The target is a cupin domain-containing protein from Pseudomonadota, possibly a single domain of it.

Target sequence: MSTQAGTILNGEGEVFANSHGSVERIVLHAGGSIARHNHPGQDVIVTVLSGGLDVVLDDGEKHPLYAGDTLAFNGRHYFAADATADTVAIHTTIRE

Starting binder sequence: LEEAERLFREFQEEIRRMLEEGGGTVEEYRMVMRDKMMEIIAALRRMLEEDPDFTEEEMREIANKYHRLMAEYLEEVLAQQ

Predicted starting complex, target first:
């Protein structure tokens, strides 16, 4: 059946990617982490759907995010995060 | 377990102290919660390394319990502020 215009995705991993950017669904267990990295040439948006995510930018600026919170930043900054609870988040990059 | 319960009580005490001093912003309360949750996570990670009977599932259950308890406490505080 090829009549659907959209797709529901509820698992961990890539939701969408093209030449303009990407969307990824991140699932972390409490105590899990996202390794330090950056996305030069891109803007980054992180939205927490559930749980808690302690975000650190450039090894210094701290942004504790909880359900419903969104953090936006320039991808030149280094991003790392620790989950303080079982967490689901959406990570979006947009090419400048 | 006893350390997590102590850290939760310390969280409540610090929030109450902030209220007595005229209250804080949501961001300030969330930072207190973040600091205490990170201490709980650190303690649980040490237990994983030191106690062969302690499991990652148990760590997750305890972390999720205290995250919920702290979030519920802040919701109560903010509703009364």
């Amino acid at each position: 059946m090829s009549t659907q215009a959209g797709t529901i995705l509820n698992g961990e991993g890539e939701v969408f990617a093209n030449s303009h950017g990407s969307v990824e669904r991140i699932v972390l267990h409490a105590g899990g982490s996202i390794a330090r990295h950056n996305h030069p040439g891109q803007d980054v948006i992180v939205t927490v759907l559930s749980g808690g995510l302690d975000v650190v930018l450039d090894d210094g600026e701290k942004h504790p995010l909880y359900a419903g919170d969104t953090l936006a930043f320039n991808g030149r900054h280094y991003f790392a995060a620790d989950a303080t609870a079982d967490t689901v988040a959406i990570h979006t990059t947009i090419r400048e | 377990l006893e350390e997590a319960e102590r850290l939760f009580r310390e969280f409540q005490e610090e929030i109450r102290r902030m209220l007595e001093e005229g209250g804080g912003t949501v961001e300030e309360y969330r930072m207190v919660m973040r600091d205490k949750m990170m201490e709980i996570i650190a303690a649980l990670r040490r237990m994983l390394e030191e106690d062969p009977d302690f499991t990652e599932e148990e760590m997750r259950e305890i972390a999720n319990k205290y995250h919920r308890l702290m979030a519920e406490y802040l919701e109560e505080v903010l509703a009364q502020q």

Every structure and effect on binding described here is a computed prediction, presumably a sensible estimate, and none has been measured.

What happens with the replacement R30Q in the binder's second helix, where R30 rests against the target's Y66 and forms a salt bridge with its D69? Computed binding stays about level, and the starting design remains the parent sequence, the best so far. Q30 loses the salt bridge but keeps touching Y66 and gains a backbone hydrogen bond with it, which may offset the loss.

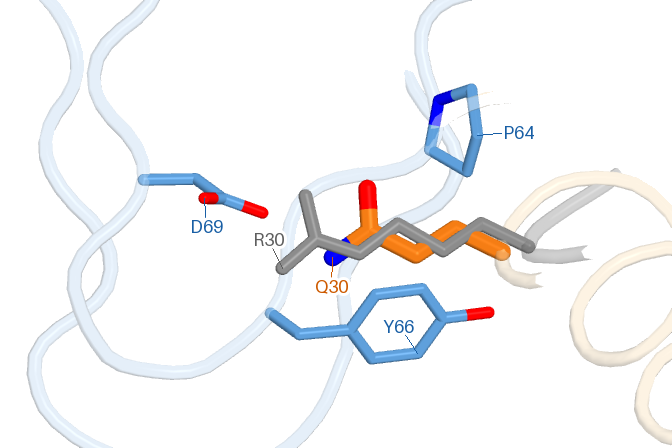
R30Q is shown near the target's P64, Y66 and D69, with the old side chain gray, the new one orange and the target's residues blue. Throughout, dashed lines are the polar contacts of just the one model drawn; only those that persist from model to model count as bonds in the text.

Further along that helix, R45 hydrogen-bonds to the backbone of the target's G31, so how does R45P fare? It is predicted to impair binding severely, and no reliable bound arrangement emerges. Proline cannot donate that hydrogen bond and tends to bend helices, either of which could be responsible.

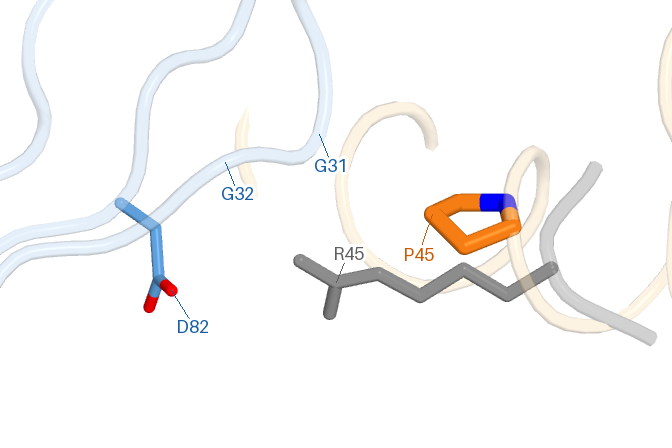
R45P is overlaid on the parent's pose near the target's G31, G32 and D82.

What if M37F, M38Q and A63M come together? Both methionines lie against the target's T84, M38 also meets its D82, and A63, in the third helix, only grazes its A30 and T84. Computed binding goes down sharply, and the binder's placement becomes uncertain. Larger side chains at 37 and 63 may crowd T84, though no single replacement can be blamed.

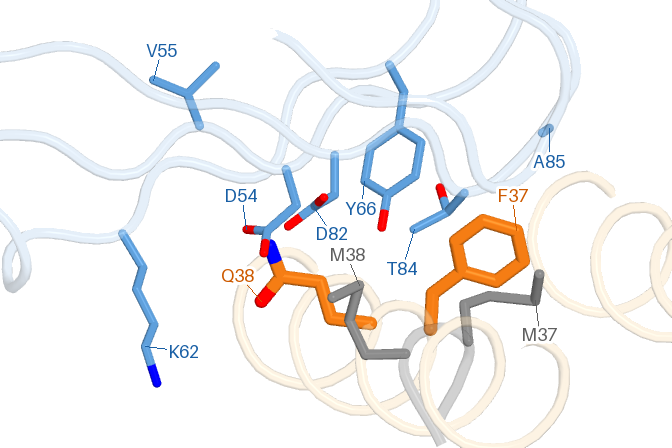
M37F and M38Q are overlaid on the parent's pose near target residues including D54, D82 and T84.

How about R34Y with M38N and R45Q? The binder's R34 contacts the target's P64 and forms a salt bridge with D54, but also sits against the like-charged K62; M38 meets the target's D82 and T84, and R45 bonds to its G31. This candidate underperforms badly in silico. With no trustworthy complex to inspect, the contacts cannot tell us which change matters.

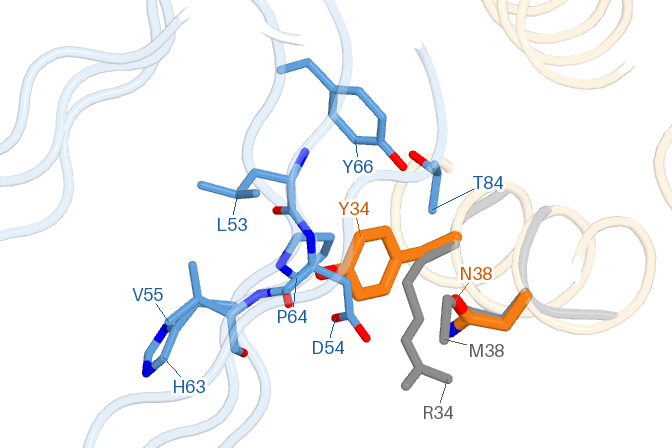
R34Y and M38N are overlaid on the parent's pose near target residues including D54, P64 and T84.

What does M38Q do alone, given the methionine's contact with the target's D82 and T84? Predicted binding is essentially unchanged, and the parent sequence stays. Q38 trades those contacts for a hydrogen bond to the target's D54, while the binder's I41 loses touch with G31. A polar side chain seems acceptable beside these aspartates, so M38Q by itself does not explain the earlier drop with M37F and A63M.

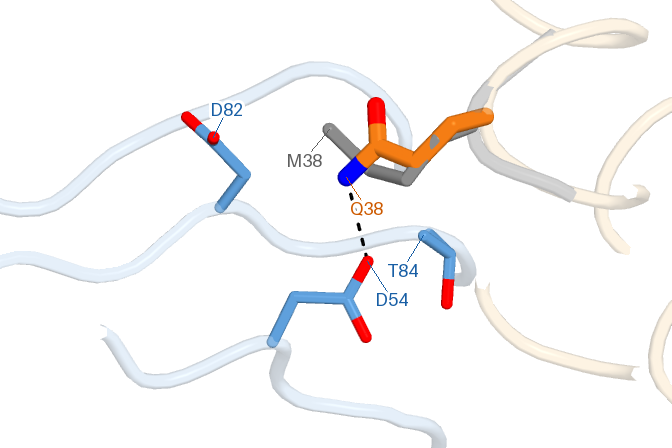
M38Q is shown with the target's D54, D82 and T84.

Suppose we combine M33L, M38N and H67Y? M33 leans on the target's Y66, M38 on its D82 and T84, and H67, from the third helix, on its G51, Y66 and A85. The combination is predicted to diminish binding greatly and yields no dependable pose. Tyrosine may be too large for the histidine's place, but the other replacements are suspects too.

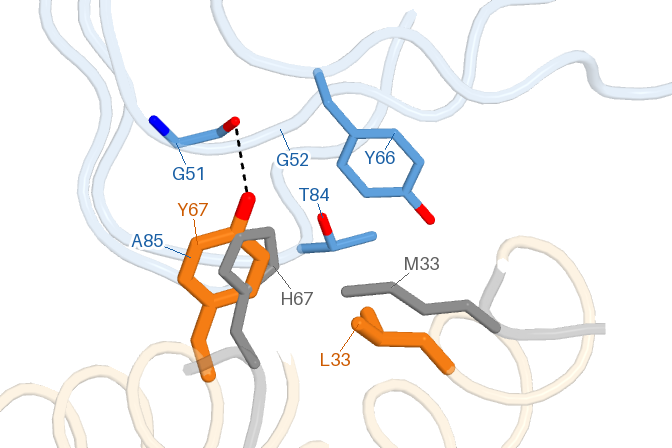
H67Y and M33L are shown with target residues including G51, Y66 and A85.

What follows from R60L, when this third-helix arginine lies along the target's H29 and forms a salt bridge with its D86? Computed binding goes down steeply, leaving the complex poorly defined. Leucine is shorter and uncharged, so the likely cost is the pairing with this acidic loop residue.

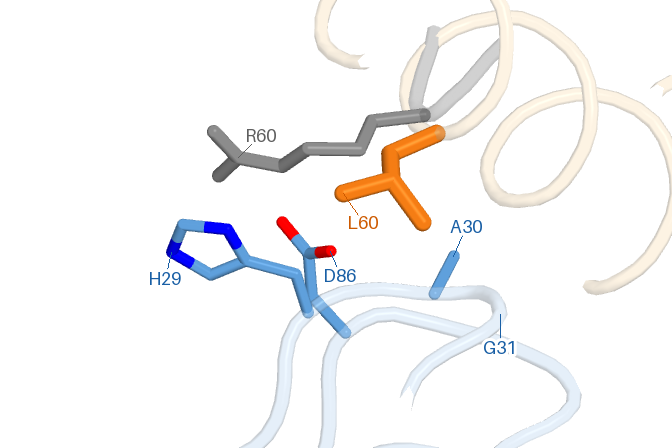
R60L is overlaid on the parent's pose near the target's H29, A30, G31 and D86.

And R60K, together with R30M and M38L? The original R60 pairs with the target's D86, R30 pairs with its D69, and M38 touches its D82 and T84. In silico, the candidate underperforms by a wide margin and has no credible docked position. Keeping a positive charge at 60 is not enough in this combination, though the cause could lie at any of the changed sites.

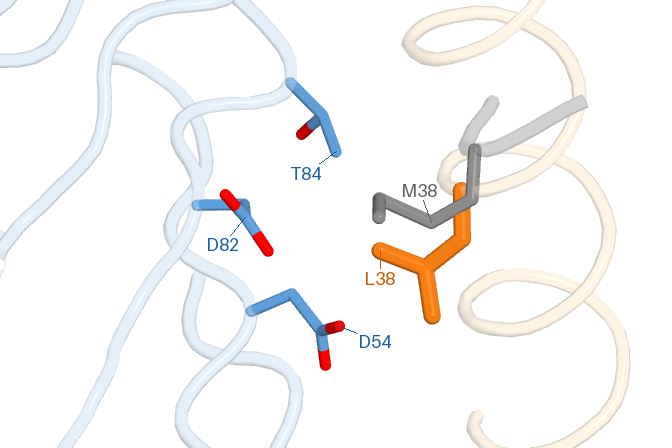
M38L is overlaid on the parent's pose near the target's D54, D82 and T84.

What should we expect from I41T, where the second helix sets an isoleucine against the target's G31 and T84? It is predicted to impair binding heavily, and the binder cannot be placed with confidence. Threonine is smaller and more polar, and probably covers this patch less well than a hydrophobic side chain.

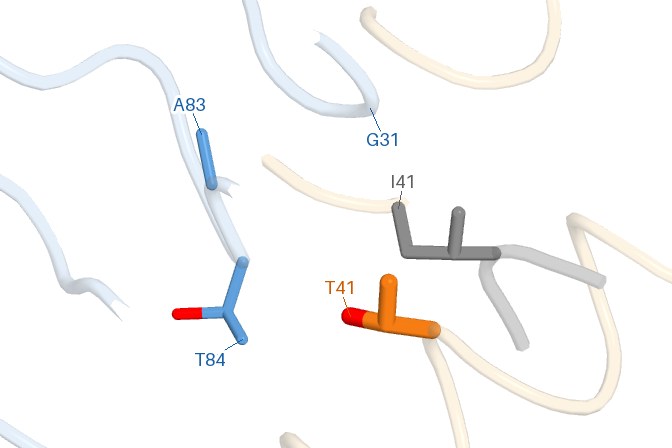
I41T is shown with the target's G31, A83 and T84.

How does R34Y behave alone, replacing the arginine that touches the target's P64, attracts its D54 and sits close to its positive K62? It is predicted to boost binding, and this candidate becomes the parent sequence. Y34 spreads across the target's G52, L53, D54, P64, L65, Y66 and T84, and hydrogen-bonds to the L65 backbone.

The binder's other residues adjust: D35 forms a salt bridge with K62, M31 reaches K62 and R30 reaches P64, while M38 leaves T84 and H67 leaves Y66. A broad ring lying on the strands, together with relief from charge repulsion, probably outweighs the lost salt bridge to D54. The earlier drop with R34Y therefore seems to involve its companions, M38N or R45Q.

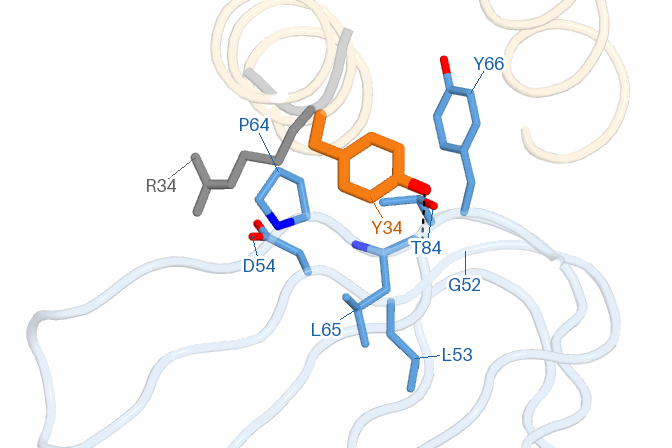
R34Y is shown with the target's G52, L53, D54, P64, L65, Y66 and T84.

From this parent, what comes of Y34L, D35Y and A71L? Y34 covers the target's strands and bonds to its L65, D35 pairs with its K62, and A71, in the third helix, just brushes its Y66. Computed binding goes down drastically, with no convincing complex. Losing both the tyrosine's hydrogen bond and the K62 salt bridge is a plausible cause, though the effects cannot be separated.

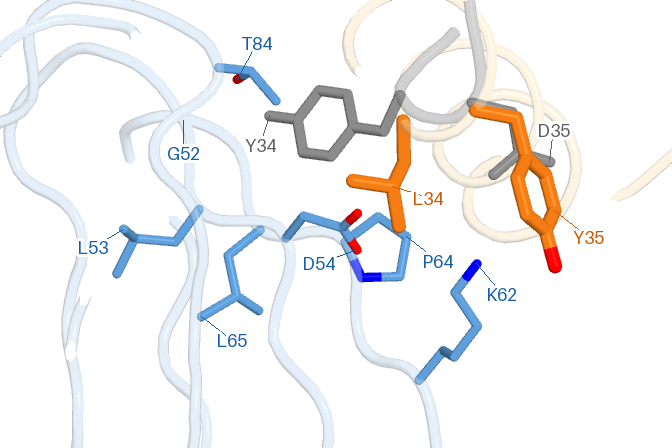
Y34L and D35Y are overlaid on the parent's pose near target residues including K62, P64 and L65.

What does R30Q do now that Y34 is present and R30 touches the target's P64 as well as Y66 and D69? This time it is predicted to diminish binding greatly, and the pose becomes unreliable. The adjusted interface may depend more on the D69 salt bridge, although the contacts do not show why. A replacement tolerated in one sequence need not be tolerated in the next.

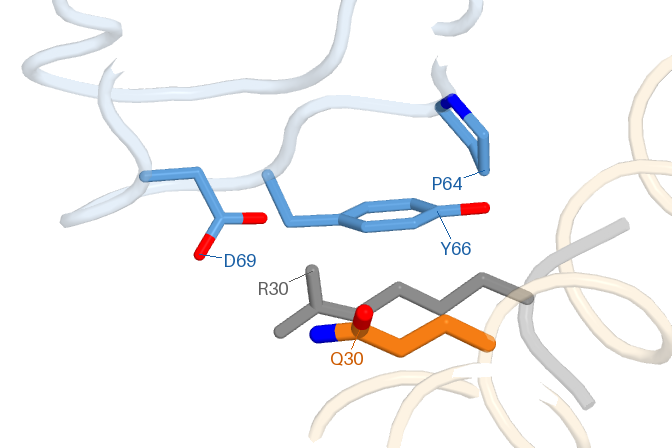
R30Q is shown with the target's P64, Y66 and D69.

Where do Y34L, R60N and H67T lead? Y34 bonds to the target's L65, R60 pairs with its D86, and H67 now hydrogen-bonds to its T84 while touching A85. The candidate underperforms severely in silico, without a settled binding position. All the new side chains are smaller, so the binder may lose its reach at several places at once.

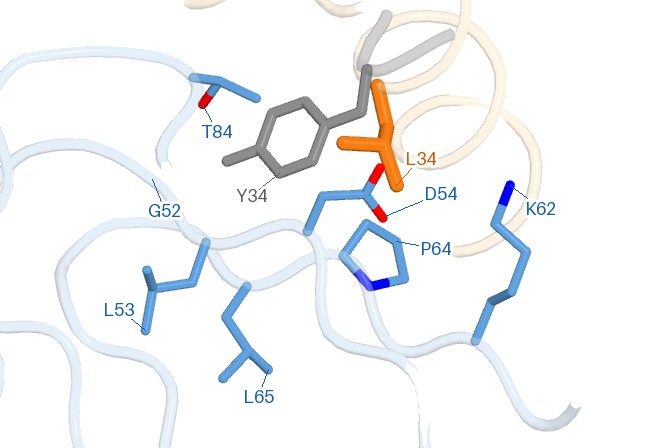
Y34L is overlaid on the parent's pose near target residues including D54, P64 and L65.

What about reversing a charge with R30D, at the arginine that lies on the target's P64 and Y66 and pairs with its D69? Computed binding goes far down, and no firm pose remains. Aspartate is short and would be expected to repel D69. Along with R30Q, this suggests that the Y34 parent needs a positive charge here.

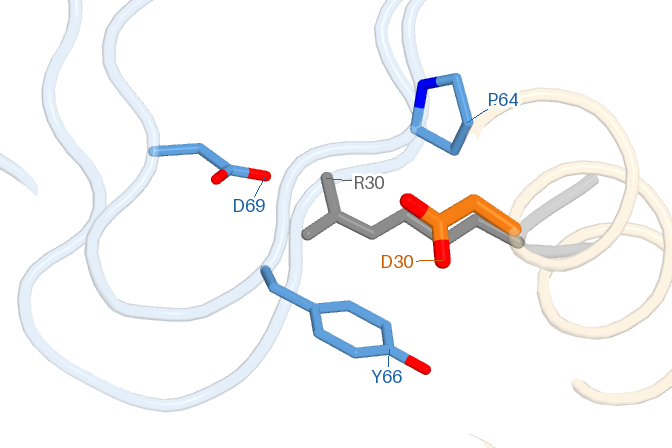
R30D is overlaid on the parent's pose near the target's P64, Y66 and D69.

How do Y34I, M37N and A63Q fare, where Y34 spans the target's strands, M37 sits on its T84, and A63 lightly touches its A30 and T84? Together they are predicted to impair binding greatly, leaving the complex in doubt. Isoleucine lacks the ring and hydroxyl, and asparagine removes hydrophobic cover from T84; either may contribute, as may the added bulk at 63.

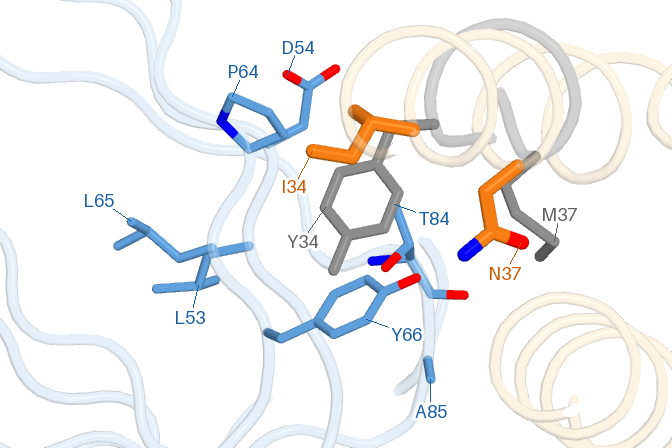
Y34I and M37N are overlaid on the parent's pose near target residues including P64, L65 and T84.

What results from R30K, M38K and A71R? In the parent, R30 contacts the target's P64, Y66 and D69, M38 touches its D82, and A71 scarcely reaches its Y66. This candidate is predicted to improve binding substantially and becomes the parent sequence, keeping Y34.

K30 preserves the arginine's contacts, including the D69 salt bridge. K38 forms salt bridges with the target's D54 and D82, and R71 extends over its Y66 and A67, hydrogen-bonding to the A67 backbone. The binder's H67 gains a hydrogen bond to the G51 backbone, while Y34 loses contact with Y66. Matching the acidic pair and extending the interface are both plausible reasons for the gain, but no replacement is tested alone.

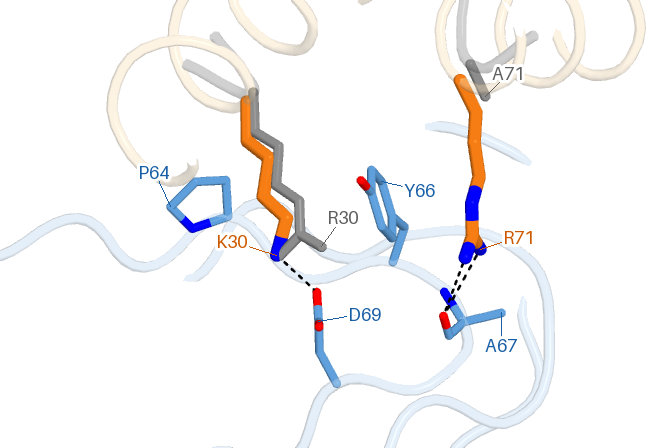
R30K and A71R are shown with the target's P64, Y66, A67 and D69.

What happens with Y34F, K38V and A63D, when Y34 bonds to the target's L65, K38 pairs with its D54 and D82, and A63 sits at the edge of its A30 and T84? Computed binding goes down sharply, and no clear pose is found. Phenylalanine lacks the hydroxyl, valine cannot form salt bridges, and aspartate brings negative charge to an already acidic surface. Any of these could matter.

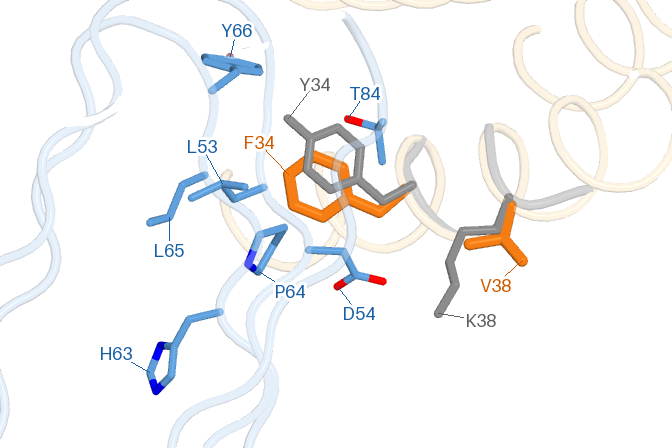
Y34F and K38V are overlaid on the parent's pose near target residues including D54, L65 and T84.

The best design overall carries R30K, R34Y, M38K and A71R. It far outperforms the starting design in silico, with a confidently predicted interface.

Final binder sequence: LEEAERLFREFQEEIRRMLEEGGGTVEEYKMVMYDKMKEIIAALRRMLEEDPDFTEEEMREIANKYHRLMREYLEEVLAQQ

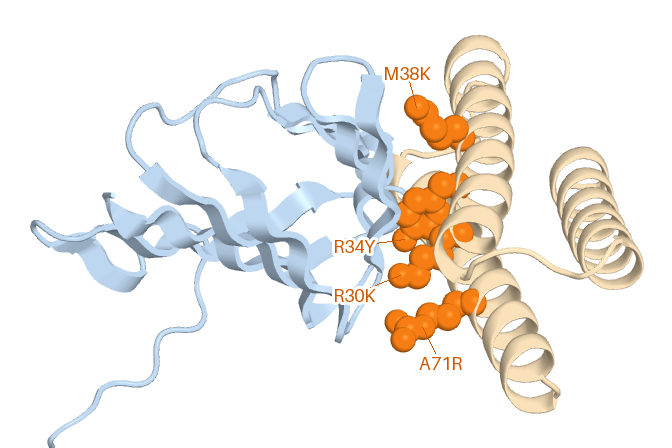
The whole final complex is shown with the target pale blue, the binder pale orange and the side chains that differ from the start as orange spheres.

For this target, the predictions favor a tyrosine at binder position 34, lying across the strands and bonding to the L65 backbone. Around it they favor complementary charges: lysine or arginine at 30 for the target's D69, lysine at 38 for D54 and D82, arginine at 60 for D86, and aspartate at 35 for K62. Hydrophobic I41 and M37 cover the target's T84, while the binder's R45, N64, H67 and R71 hydrogen-bond to backbone at G31, D86, G51 and A67, respectively. Support is firmest at 30, 34, 41, 45 and 60, where single replacements change the outcome; the rest is inferred from contacts and combined changes.

The predictions argue against proline at 45, a small polar residue at 41, leucine at 60 and, once Y34 is present, a neutral or acidic residue at 30. More tentatively, since these changes come only in combinations, they favor keeping A63 small and leaving Y34, M37 and H67 in place.